A tyrosine gives this site its character: in the starting model, residues from two different helices of the binder touch it. It belongs to the target, the bacterial endoribonuclease YbeY, and the binder is a 66-residue minibinder of three helices and a loop-like tail.

Target (YbeY): MEPRRPVEVVWERGDPAEFSVNLEELAARVLDGEGAPRARRLVIVVTDDEAVRALNREFLGIDEPTDVLSFPYEGAEEFPGTEELPWGEIFVALPTVERQAAEYGLPPAKELEHVVVHGILHLCGYDHTAGPEEEARMRAREEHYLGDLGPAHGHRTP

Starting binder: SIEEFKKEINKMSAPEKYDKLKELLEMAKSSSGEEREELEEMIFIISHIFGVKVKDGEAEPPKAYN

This is the structural model for those sequences.
Amino acid sequence: MEPRRPVEVVWERGDPAEFSVNLEELAARVLDGEGAPRARRLVIVVTDDEAVRALNREFLGIDEPTDVLSFPYEGAEEFPGTEELPWGEIFVALPTVERQAAEYGLPPAKELEHVVVHGILHLCGYDHTAGPEEEARMRAREEHYLGDLGPAHGHRTP
Amino acid sequence: SIEEFKKEINKMSAPEKYDKLKELLEMAKSSSGEEREELEEMIFIISHIFGVKVKDGEAEPPKAYN
Repeated sequence: MEPRRPVEVVWERGDPAEFSVNLEELAARVLDGEGAPRARRLVIVVTDDEAVRALNREFLGIDEPTDVLSFPYEGAEEFPGTEELPWGEIFVALPTVERQAAEYGLPPAKELEHVVVHGILHLCGYDHTAGPEEEARMRAREEHYLGDLGPAHGHRTP
Repeated sequence: SIEEFKKEINKMSAPEKYDKLKELLEMAKSSSGEEREELEEMIFIISHIFGVKVKDGEAEPPKAYN
């Protein structure tokens, strides 16, 4: 029995069969490629705009929808009895992803995959807001996993 | 108990943990003695694993990225 990376995808909105994606497999590939810890799970929650907007307001001070939020659990290793906490959590606003896909002329599944990879790379320490070199580095990793993304995938969030 | 608290937070999402932290901070303001000491230990645990700084009974927002 081969151990798989522990990735949990929770669909609070949308139907995984309709999107024809395997977010668990995609996430595992990114985590392997970035050398992320194997012992603790990544949780991906696909949810609605209202839930993500509330989180964006509470954590970043921005009362607007955003496509994805990533939350690291950096201190969990220091406390016995909290070993079941995830390594990180990602919240995806599916309706926002769908609108972005339509604006870019892309299938929603492609935009969803990009948003998930983007969120995982943040947990791995990439930060596109740290300047043009970091933006290019992060973009190169996204394209490594997903192929050429084209110019439509510029991120405009703060 | 602290052990029961840890089991509960293992099951919480990041937003639920932040709401819990705020709840604990409010409870500690009106507590004393052993009850306060237990609340302060819970506050220390959840704030530290979540990377949230707590100063003078106020919590700073946790790290998040978009």

The tyrosine is target Tyr73, and the binder residues on it are Ala14, Lys17 and Phe50. Around it lie greasy target residues (Leu55, Phe59, Phe71, Phe79, Phe91) and acidic ones (Glu58, Glu74, Glu84, Glu89). Everything here, structures and outcomes alike, is computed; no assay stands behind it, and whether any design really binds is unknown. Each variant is compared with the parent, the best design so far.

## Variant 1: positions 13 and 14

Problem: Binder Ser13, in the loop before the second helix, makes only slight contact with target Tyr73, Glu89 and Phe91. Ala14, which starts that helix, sits against Phe71 and Tyr73, and its backbone hydrogen-bonds to Tyr73 and Glu89. Estimate whether p.Ser13Thr + p.Ala14Leu improves, impairs, or maintains predicted binding.

Solution: Likely improves, by a wide margin, so both mutations enter the parent. Thr13 now rests on Phe91, while Leu14 keeps both backbone hydrogen bonds and its contact with Tyr73. Added nonpolar bulk may be the reason, though this variant cannot say which mutation matters.

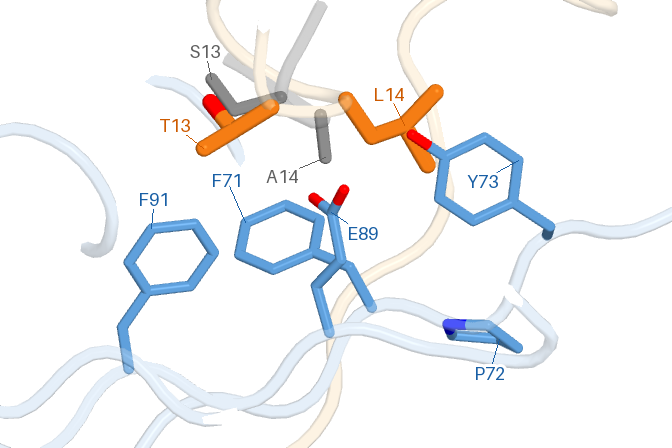
p.Ser13Thr + p.Ala14Leu near target Phe71, Pro72, Tyr73, Glu89 and Phe91, with old side chains in gray, new ones in orange and the target's residues in blue. In every panel, a dashed line is a polar contact in that particular model; a bond that most other predictions lack is treated as absent in the text.

## Variant 2: Lys17 to tyrosine

Problem: Binder Lys17, in the second helix, hydrogen-bonds to target Tyr73. Is p.Lys17Tyr likely to strengthen predicted binding?

Solution: No, it probably weakens it severely, and the parent stays. The model does not place the new complex reliably, so its contacts cannot be read. Presumably a bulky aromatic ring is a poor stand-in for lysine's slim, charged chain.

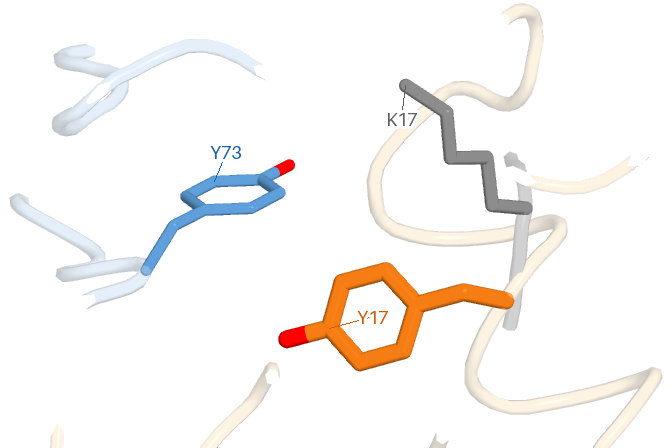
p.Lys17Tyr beside target Tyr73.

## Variant 3: Lys17 to asparagine

Problem: The same lysine, with its hydrogen bond to target Tyr73, now gives way to a short polar residue. Explain how p.Lys17Asn changes predicted binding to the target.

Solution: It erodes binding badly, in the model's estimate; the parent is unchanged. Asn17 only grazes Leu85, and the bond to Tyr73 is gone. Binder Lys6 gains contacts at Pro80, Gly81 and Thr82, but Thr13 loses Phe91 and Pro15 loses Phe71. Asparagine is probably too short to replace lysine here.

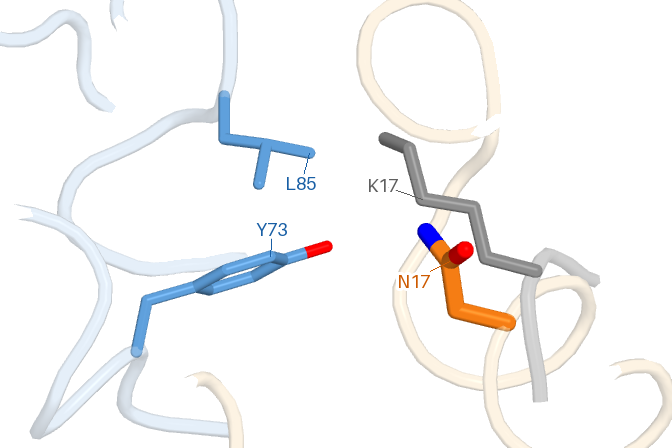
p.Lys17Asn beside target Tyr73 and Leu85.

## Variant 4: Pro15 to serine

Problem: Binder Pro15, near the start of the second helix, nestles among target Leu55, Phe59, Phe71 and Phe91. Is the effect of p.Pro15Ser on predicted affinity positive, negative, or null?

Solution: Negative, and strongly so; the parent stays. No trustworthy placement emerges, so there are no new contacts to describe. A likely reason is that serine is smaller and more polar than proline, a poor match for four greasy neighbors.

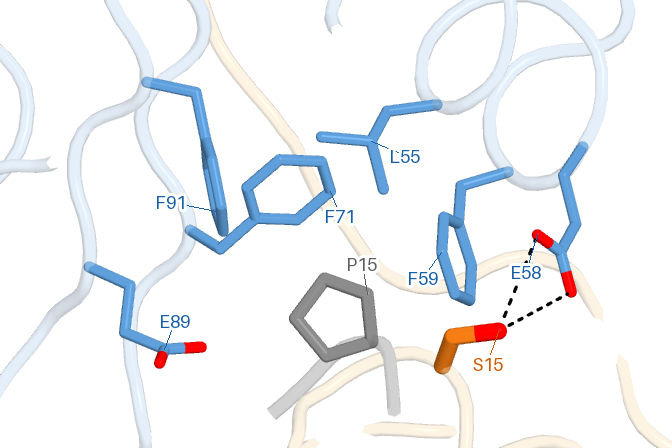
p.Pro15Ser among target Leu55, Glu58, Phe59, Phe71, Glu89 and Phe91.

## Variant 5: Pro62 to phenylalanine

Problem: Binder Pro62, in the tail, lies against target Phe59. Can you tell me, please, whether predicted binding to the target gets worse or better with the p.Pro62Phe variant?

Solution: Worse, most likely, and by a lot, so the parent is kept. The model loses its grip on the pose and offers no dependable contacts. One might expect two aromatic rings to suit each other, but phenylalanine is much larger than proline and may not fit.

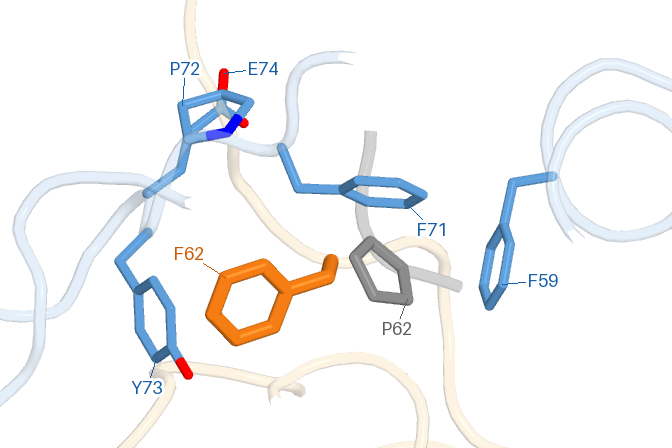
p.Pro62Phe, laid onto the earlier design's pose, near target Phe59, Phe71, Pro72, Tyr73 and Glu74.

## Variant 6: Leu14 to alanine

Problem: In the parent, binder Leu14 sits against target Tyr73, and its backbone hydrogen-bonds to Tyr73 and Glu89. Estimate whether p.Leu14Ala improves, impairs, or maintains predicted binding.

Solution: Likely impairs, heavily; Leu14 remains. Ala14 keeps the backbone bonds and touches both Phe71 and Tyr73, so the listed contacts do not explain the drop. The smaller side chain's lost nonpolar bulk is the plausible cause. With Thr13 still present, this variant isolates the value of Leu14.

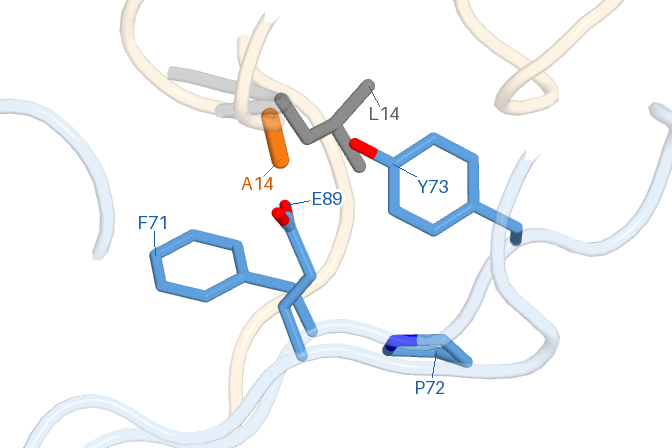
p.Leu14Ala near target Phe71, Pro72, Tyr73 and Glu89.

## Variant 7: Asn10 to arginine

Problem: Binder Asn10, in the first helix, makes only a slight contact with target Arg41. Is p.Asn10Arg likely to strengthen predicted binding?

Solution: Yes, likely, by a clear step, and Arg10 joins the parent. It forms a salt bridge with target Glu84, while binder His48 loses its contact with Phe79. The natural inference is that a positive charge suits this acidic neighbor.

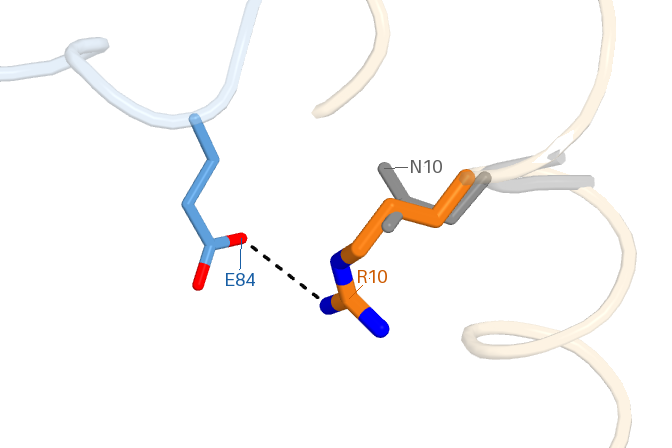
p.Asn10Arg beside target Glu84.

## Variant 8: positions 17 and 64

Problem: Binder Lys17 hydrogen-bonds to target Tyr73, and Ala64, in the tail, touches Leu60 and Phe71. Explain how p.Lys17Tyr + p.Ala64Trp changes predicted binding to the target.

Solution: It erodes binding severely, by prediction, and neither mutation is kept. The pose is too uncertain to yield contacts for either residue. Since p.Lys17Tyr alone has already been predicted to do great harm, the share owed to Trp64 stays unknown.

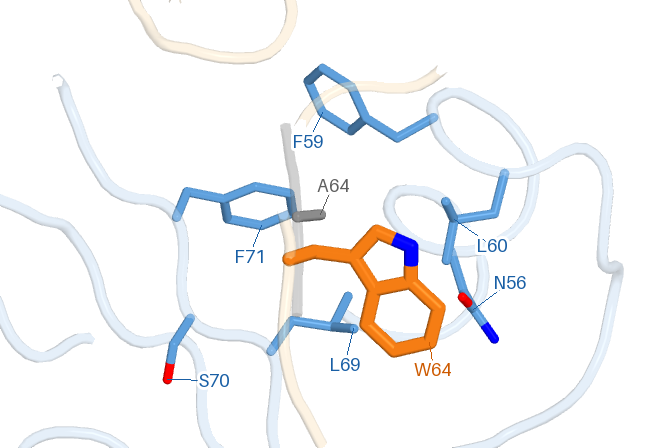
p.Ala64Trp, from the double variant, near target Asn56, Phe59, Leu60, Leu69, Ser70 and Phe71.

## Variant 9: Lys63 to methionine

Problem: Binder Lys63, in the tail, lies along target Glu74. Is the effect of p.Lys63Met on predicted affinity positive, negative, or null?

Solution: Negative, plainly though not drastically; Lys63 stays. Met63 still touches Glu74, so contact alone is not the issue. Methionine has no charge, and losing lysine's positive charge beside an acidic residue is the likely cost.

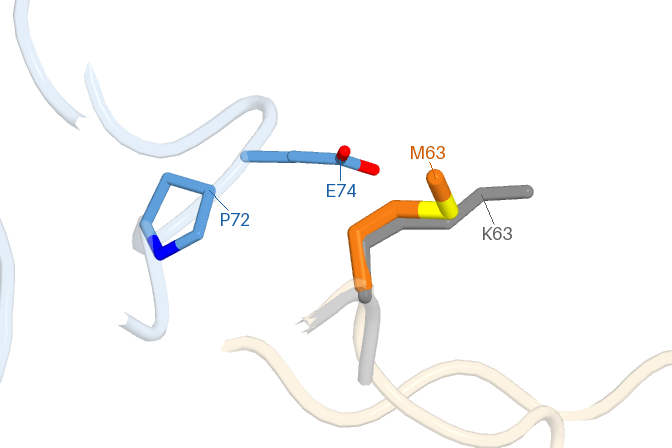
p.Lys63Met beside target Pro72 and Glu74.

## Variant 10: Leu14 to valine

Problem: Binder Leu14 rests on target Tyr73, with a backbone hydrogen bond to Glu89. Can you tell me, please, whether predicted binding to the target gets worse or better with the p.Leu14Val variant?

Solution: Worse, most likely, by a large margin, and the parent holds. Yet Val14 touches Phe71, Tyr73 and Glu89 and keeps the backbone bond, so the contacts do not account for the result. Valine is smaller than leucine, which may be enough to matter.

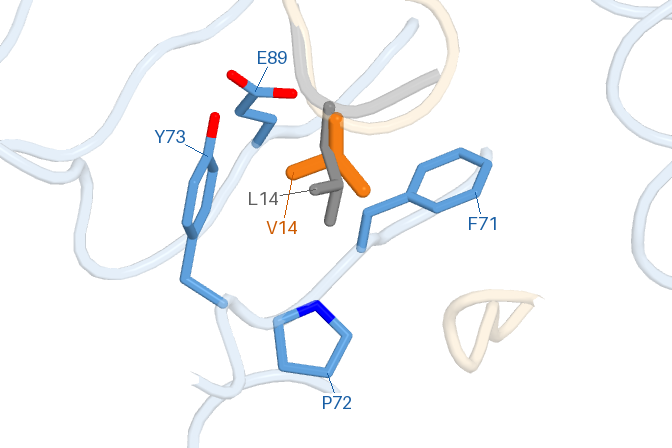
p.Leu14Val near target Phe71, Pro72, Tyr73 and Glu89.

## Variant 11: Pro15 to leucine

Problem: Binder Pro15 still sits among target Leu55, Phe59, Phe71 and Phe91. This time the replacement is nonpolar too. Estimate whether p.Pro15Leu improves, impairs, or maintains predicted binding.

Solution: Likely impairs, and greatly; Pro15 stays. Again the placement is too unsure to read contacts from. Greasiness alone is evidently not enough in the model; proline's compact, rigid ring may be what suits this spot.

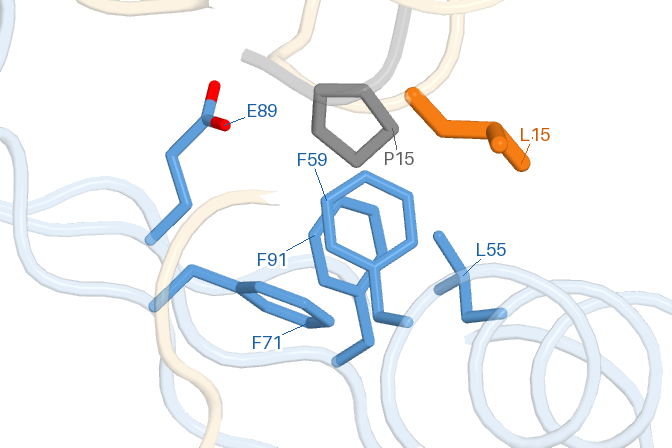
p.Pro15Leu among target Leu55, Phe59, Phe71, Glu89 and Phe91.

## Variant 12: Pro62 to arginine

Problem: Binder Pro62 keeps its place against target Phe59. Is p.Pro62Arg likely to strengthen predicted binding?

Solution: No, it probably weakens it a great deal, so the parent is unchanged. The model cannot settle on a pose. Arginine, like phenylalanine, is far bulkier than proline, and size may be the shared difficulty.

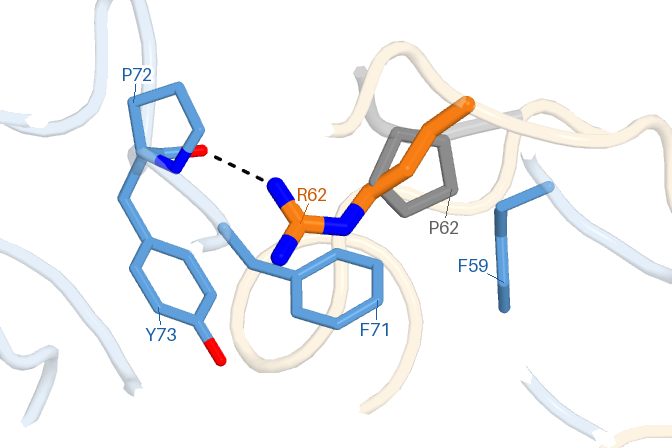
p.Pro62Arg near target Phe59, Phe71, Pro72 and Tyr73.

## Variant 13: Arg10 to isoleucine

Problem: Binder Arg10 forms a salt bridge with target Glu84. Explain how p.Arg10Ile changes predicted binding to the target.

Solution: It erodes binding sharply, according to the model, and Arg10 stays. Ile10 still touches Glu84, but a nonpolar side chain cannot answer the glutamate's negative charge, which probably explains the loss.

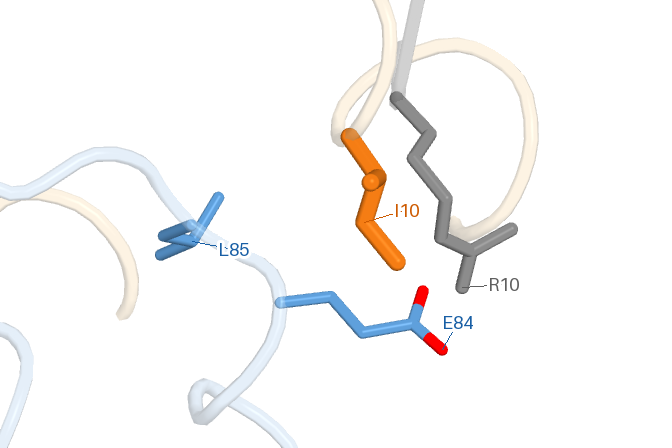
p.Arg10Ile beside target Glu84 and Leu85.

## Variant 14: Pro61 to valine

Problem: Binder Pro61, in the tail next to Pro62, makes just a light contact with target Phe59. Is the effect of p.Pro61Val on predicted affinity positive, negative, or null?

Solution: Null, or close to it, so the mutation is not carried forward. Val61 sits more firmly on Phe59, and binder Leu14, Phe44 and His48 gain contacts with Phe71 or Phe79. Why these additions bring no predicted benefit is not clear from the contacts.

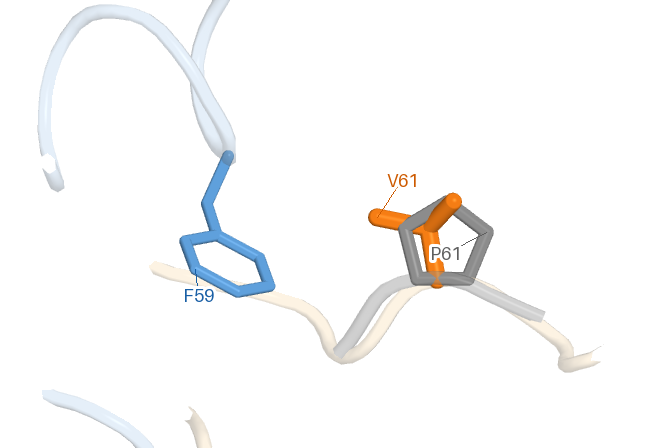
p.Pro61Val beside target Phe59.

## Variant 15: Leu14 to alanine, with Arg10 present

Problem: Binder Leu14 touches target Tyr73 and has a backbone hydrogen bond to Glu89. The alanine swap returns, now in a parent that carries Arg10. Can you tell me, please, whether predicted binding to the target gets worse or better with the p.Leu14Ala variant?

Solution: Worse, most likely, and again by a lot; Leu14 stays. Ala14 touches Phe71 and Tyr73, with backbone bonds to Tyr73 and Glu89. As before, reduced nonpolar bulk is the simplest inference, and Arg10 does not make up for it.

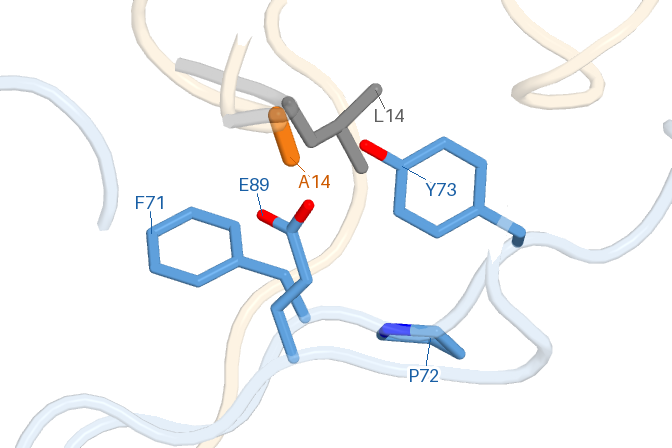
p.Leu14Ala, in the parent with Arg10, near target Phe71, Pro72, Tyr73 and Glu89.

## Variant 16: positions 14 and 63

Problem: Binder Leu14 sits on target Tyr73 and bonds through its backbone to Glu89, while Lys63 lies along Glu74. Estimate whether p.Leu14Ala + p.Lys63Asp improves, impairs, or maintains predicted binding.

Solution: Likely impairs, severely, and neither mutation is kept. Ala14 retains Tyr73 and the backbone bonds; Asp63 touches Pro72 instead of Glu74. An acidic residue near Glu74 seems unfavorable, but p.Leu14Ala is predicted to be very harmful alone, so Asp63's part cannot be separated.

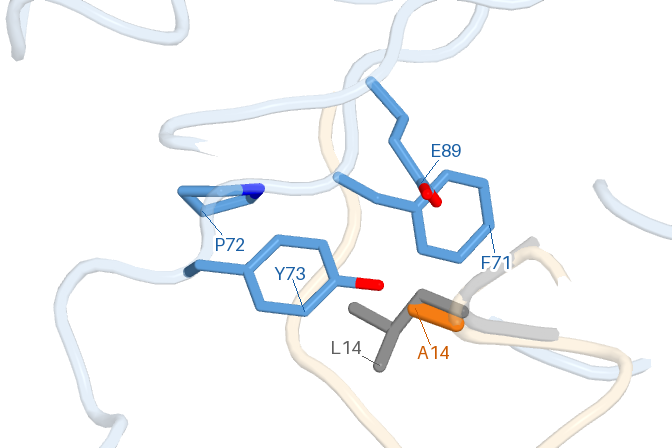
p.Leu14Ala, from the double variant, near target Phe71, Pro72, Tyr73 and Glu89.

## Variant 17: Ala64 to methionine

Problem: Binder Ala64 touches target Leu60 and Phe71. Is p.Ala64Met likely to strengthen predicted binding?

Solution: No, it probably weakens it greatly, and Ala64 stays. Met64 actually reaches more of the target, namely Phe59, Leu60, Leu69 and Phe71, while binder Asn66 loses Leu60. More contact is not better here; the longer side chain may crowd a place that suits a small one.

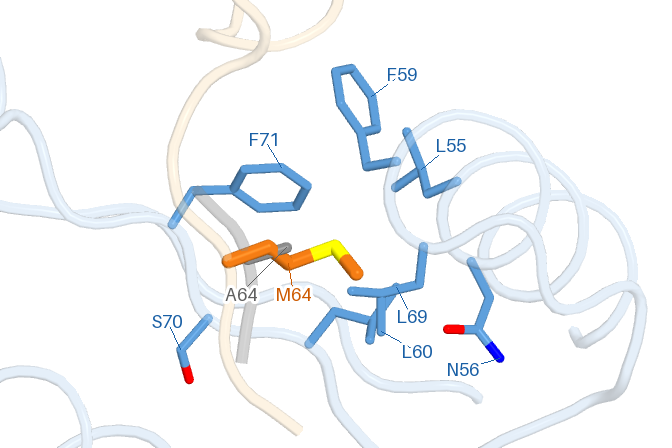
p.Ala64Met near target Leu55, Asn56, Phe59, Leu60, Leu69, Ser70 and Phe71.

## Variant 18: Lys17 to leucine

Problem: Binder Lys17 holds its hydrogen bond to target Tyr73. Explain how p.Lys17Leu changes predicted binding to the target.

Solution: It erodes binding strongly, the model suggests, so the lysine remains. No dependable pose is found. Leucine's side chain cannot hydrogen-bond, so the link to Tyr73 cannot be kept, a likely part of the loss.

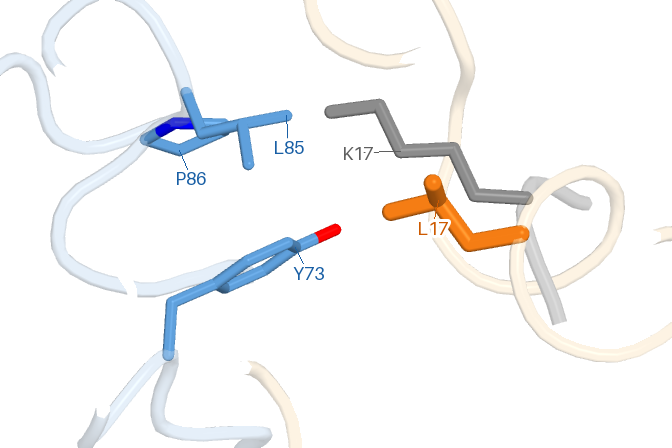
p.Lys17Leu near target Tyr73, Leu85 and Pro86.

## Variant 19: Ile49 to serine

Problem: Binder Ile49, in the third helix, only brushes target Leu85. Is the effect of p.Ile49Ser on predicted affinity positive, negative, or null?

Solution: Positive, by a clear step, and Ser49 enters the parent. Its own contacts remain light, with Tyr73, Ala76, Glu77 and Leu85. Elsewhere, binder Lys6 gains a side-chain hydrogen bond to the backbone of Pro80 and touches Gly81 and Thr82. Perhaps a small polar residue simply suits a spot with so little greasy contact.

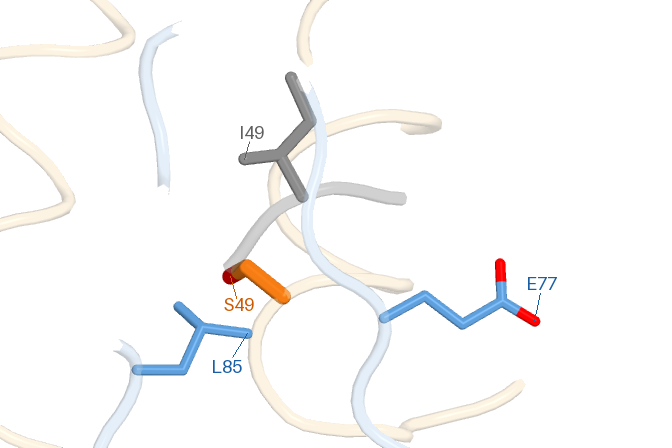
p.Ile49Ser beside target Glu77 and Leu85.

## The final design

The best design overall is this last parent, which carries p.Asn10Arg, p.Ser13Thr, p.Ala14Leu and p.Ile49Ser. It is predicted to bind far better than the starting design, and its modelled interface is confident.

Final binder: SIEEFKKEIRKMTLPEKYDKLKELLEMAKSSSGEEREELEEMIFIISHSFGVKVKDGEAEPPKAYN

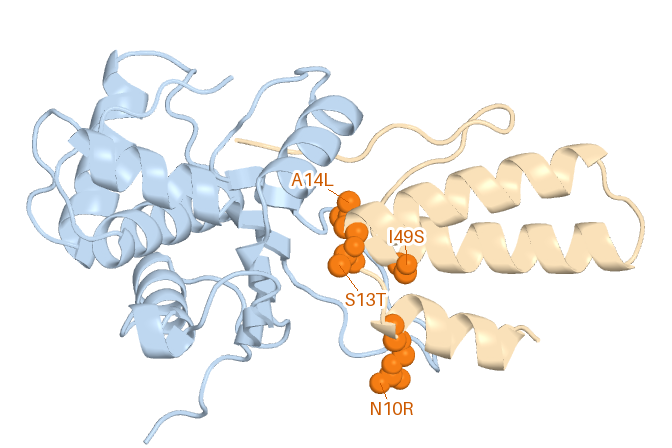
The whole final complex, with the target in pale blue, the binder in pale orange, and the side chains that differ from the start as orange spheres.

## What this target wants from a binder

The predictions favor a second helix that opens with leucine at 14, proline at 15 and lysine at 17. Leu14 sits by Tyr73 and Phe71, and both smaller nonpolar residues tried there fare much worse. Pro15 fills a greasy pocket where neither serine nor leucine replaces it. Lys17 bonds to Tyr73, and aromatic, short polar and nonpolar substitutes all fail in the model.

Positive charge is favored near the target's acidic residues. Arginine at 10 outranks both asparagine and isoleucine, although in the final model it bonds to the backbone of Gly81 rather than pairing with Glu84. Lysine at 63, near Glu74, is preferred to methionine; aspartate was tried only alongside a harmful mutation.

In the tail, compact residues do best: proline at 62 against Phe59, and alanine at 64 by Leu60 and Phe71. Avoid bulk at both, even when it adds contacts, though tryptophan at 64 was never tested alone. Position 61 tolerates valine as well as proline. At 49, serine is favored over isoleucine. Threonine at 13 arrived together with Leu14, so its own worth remains open.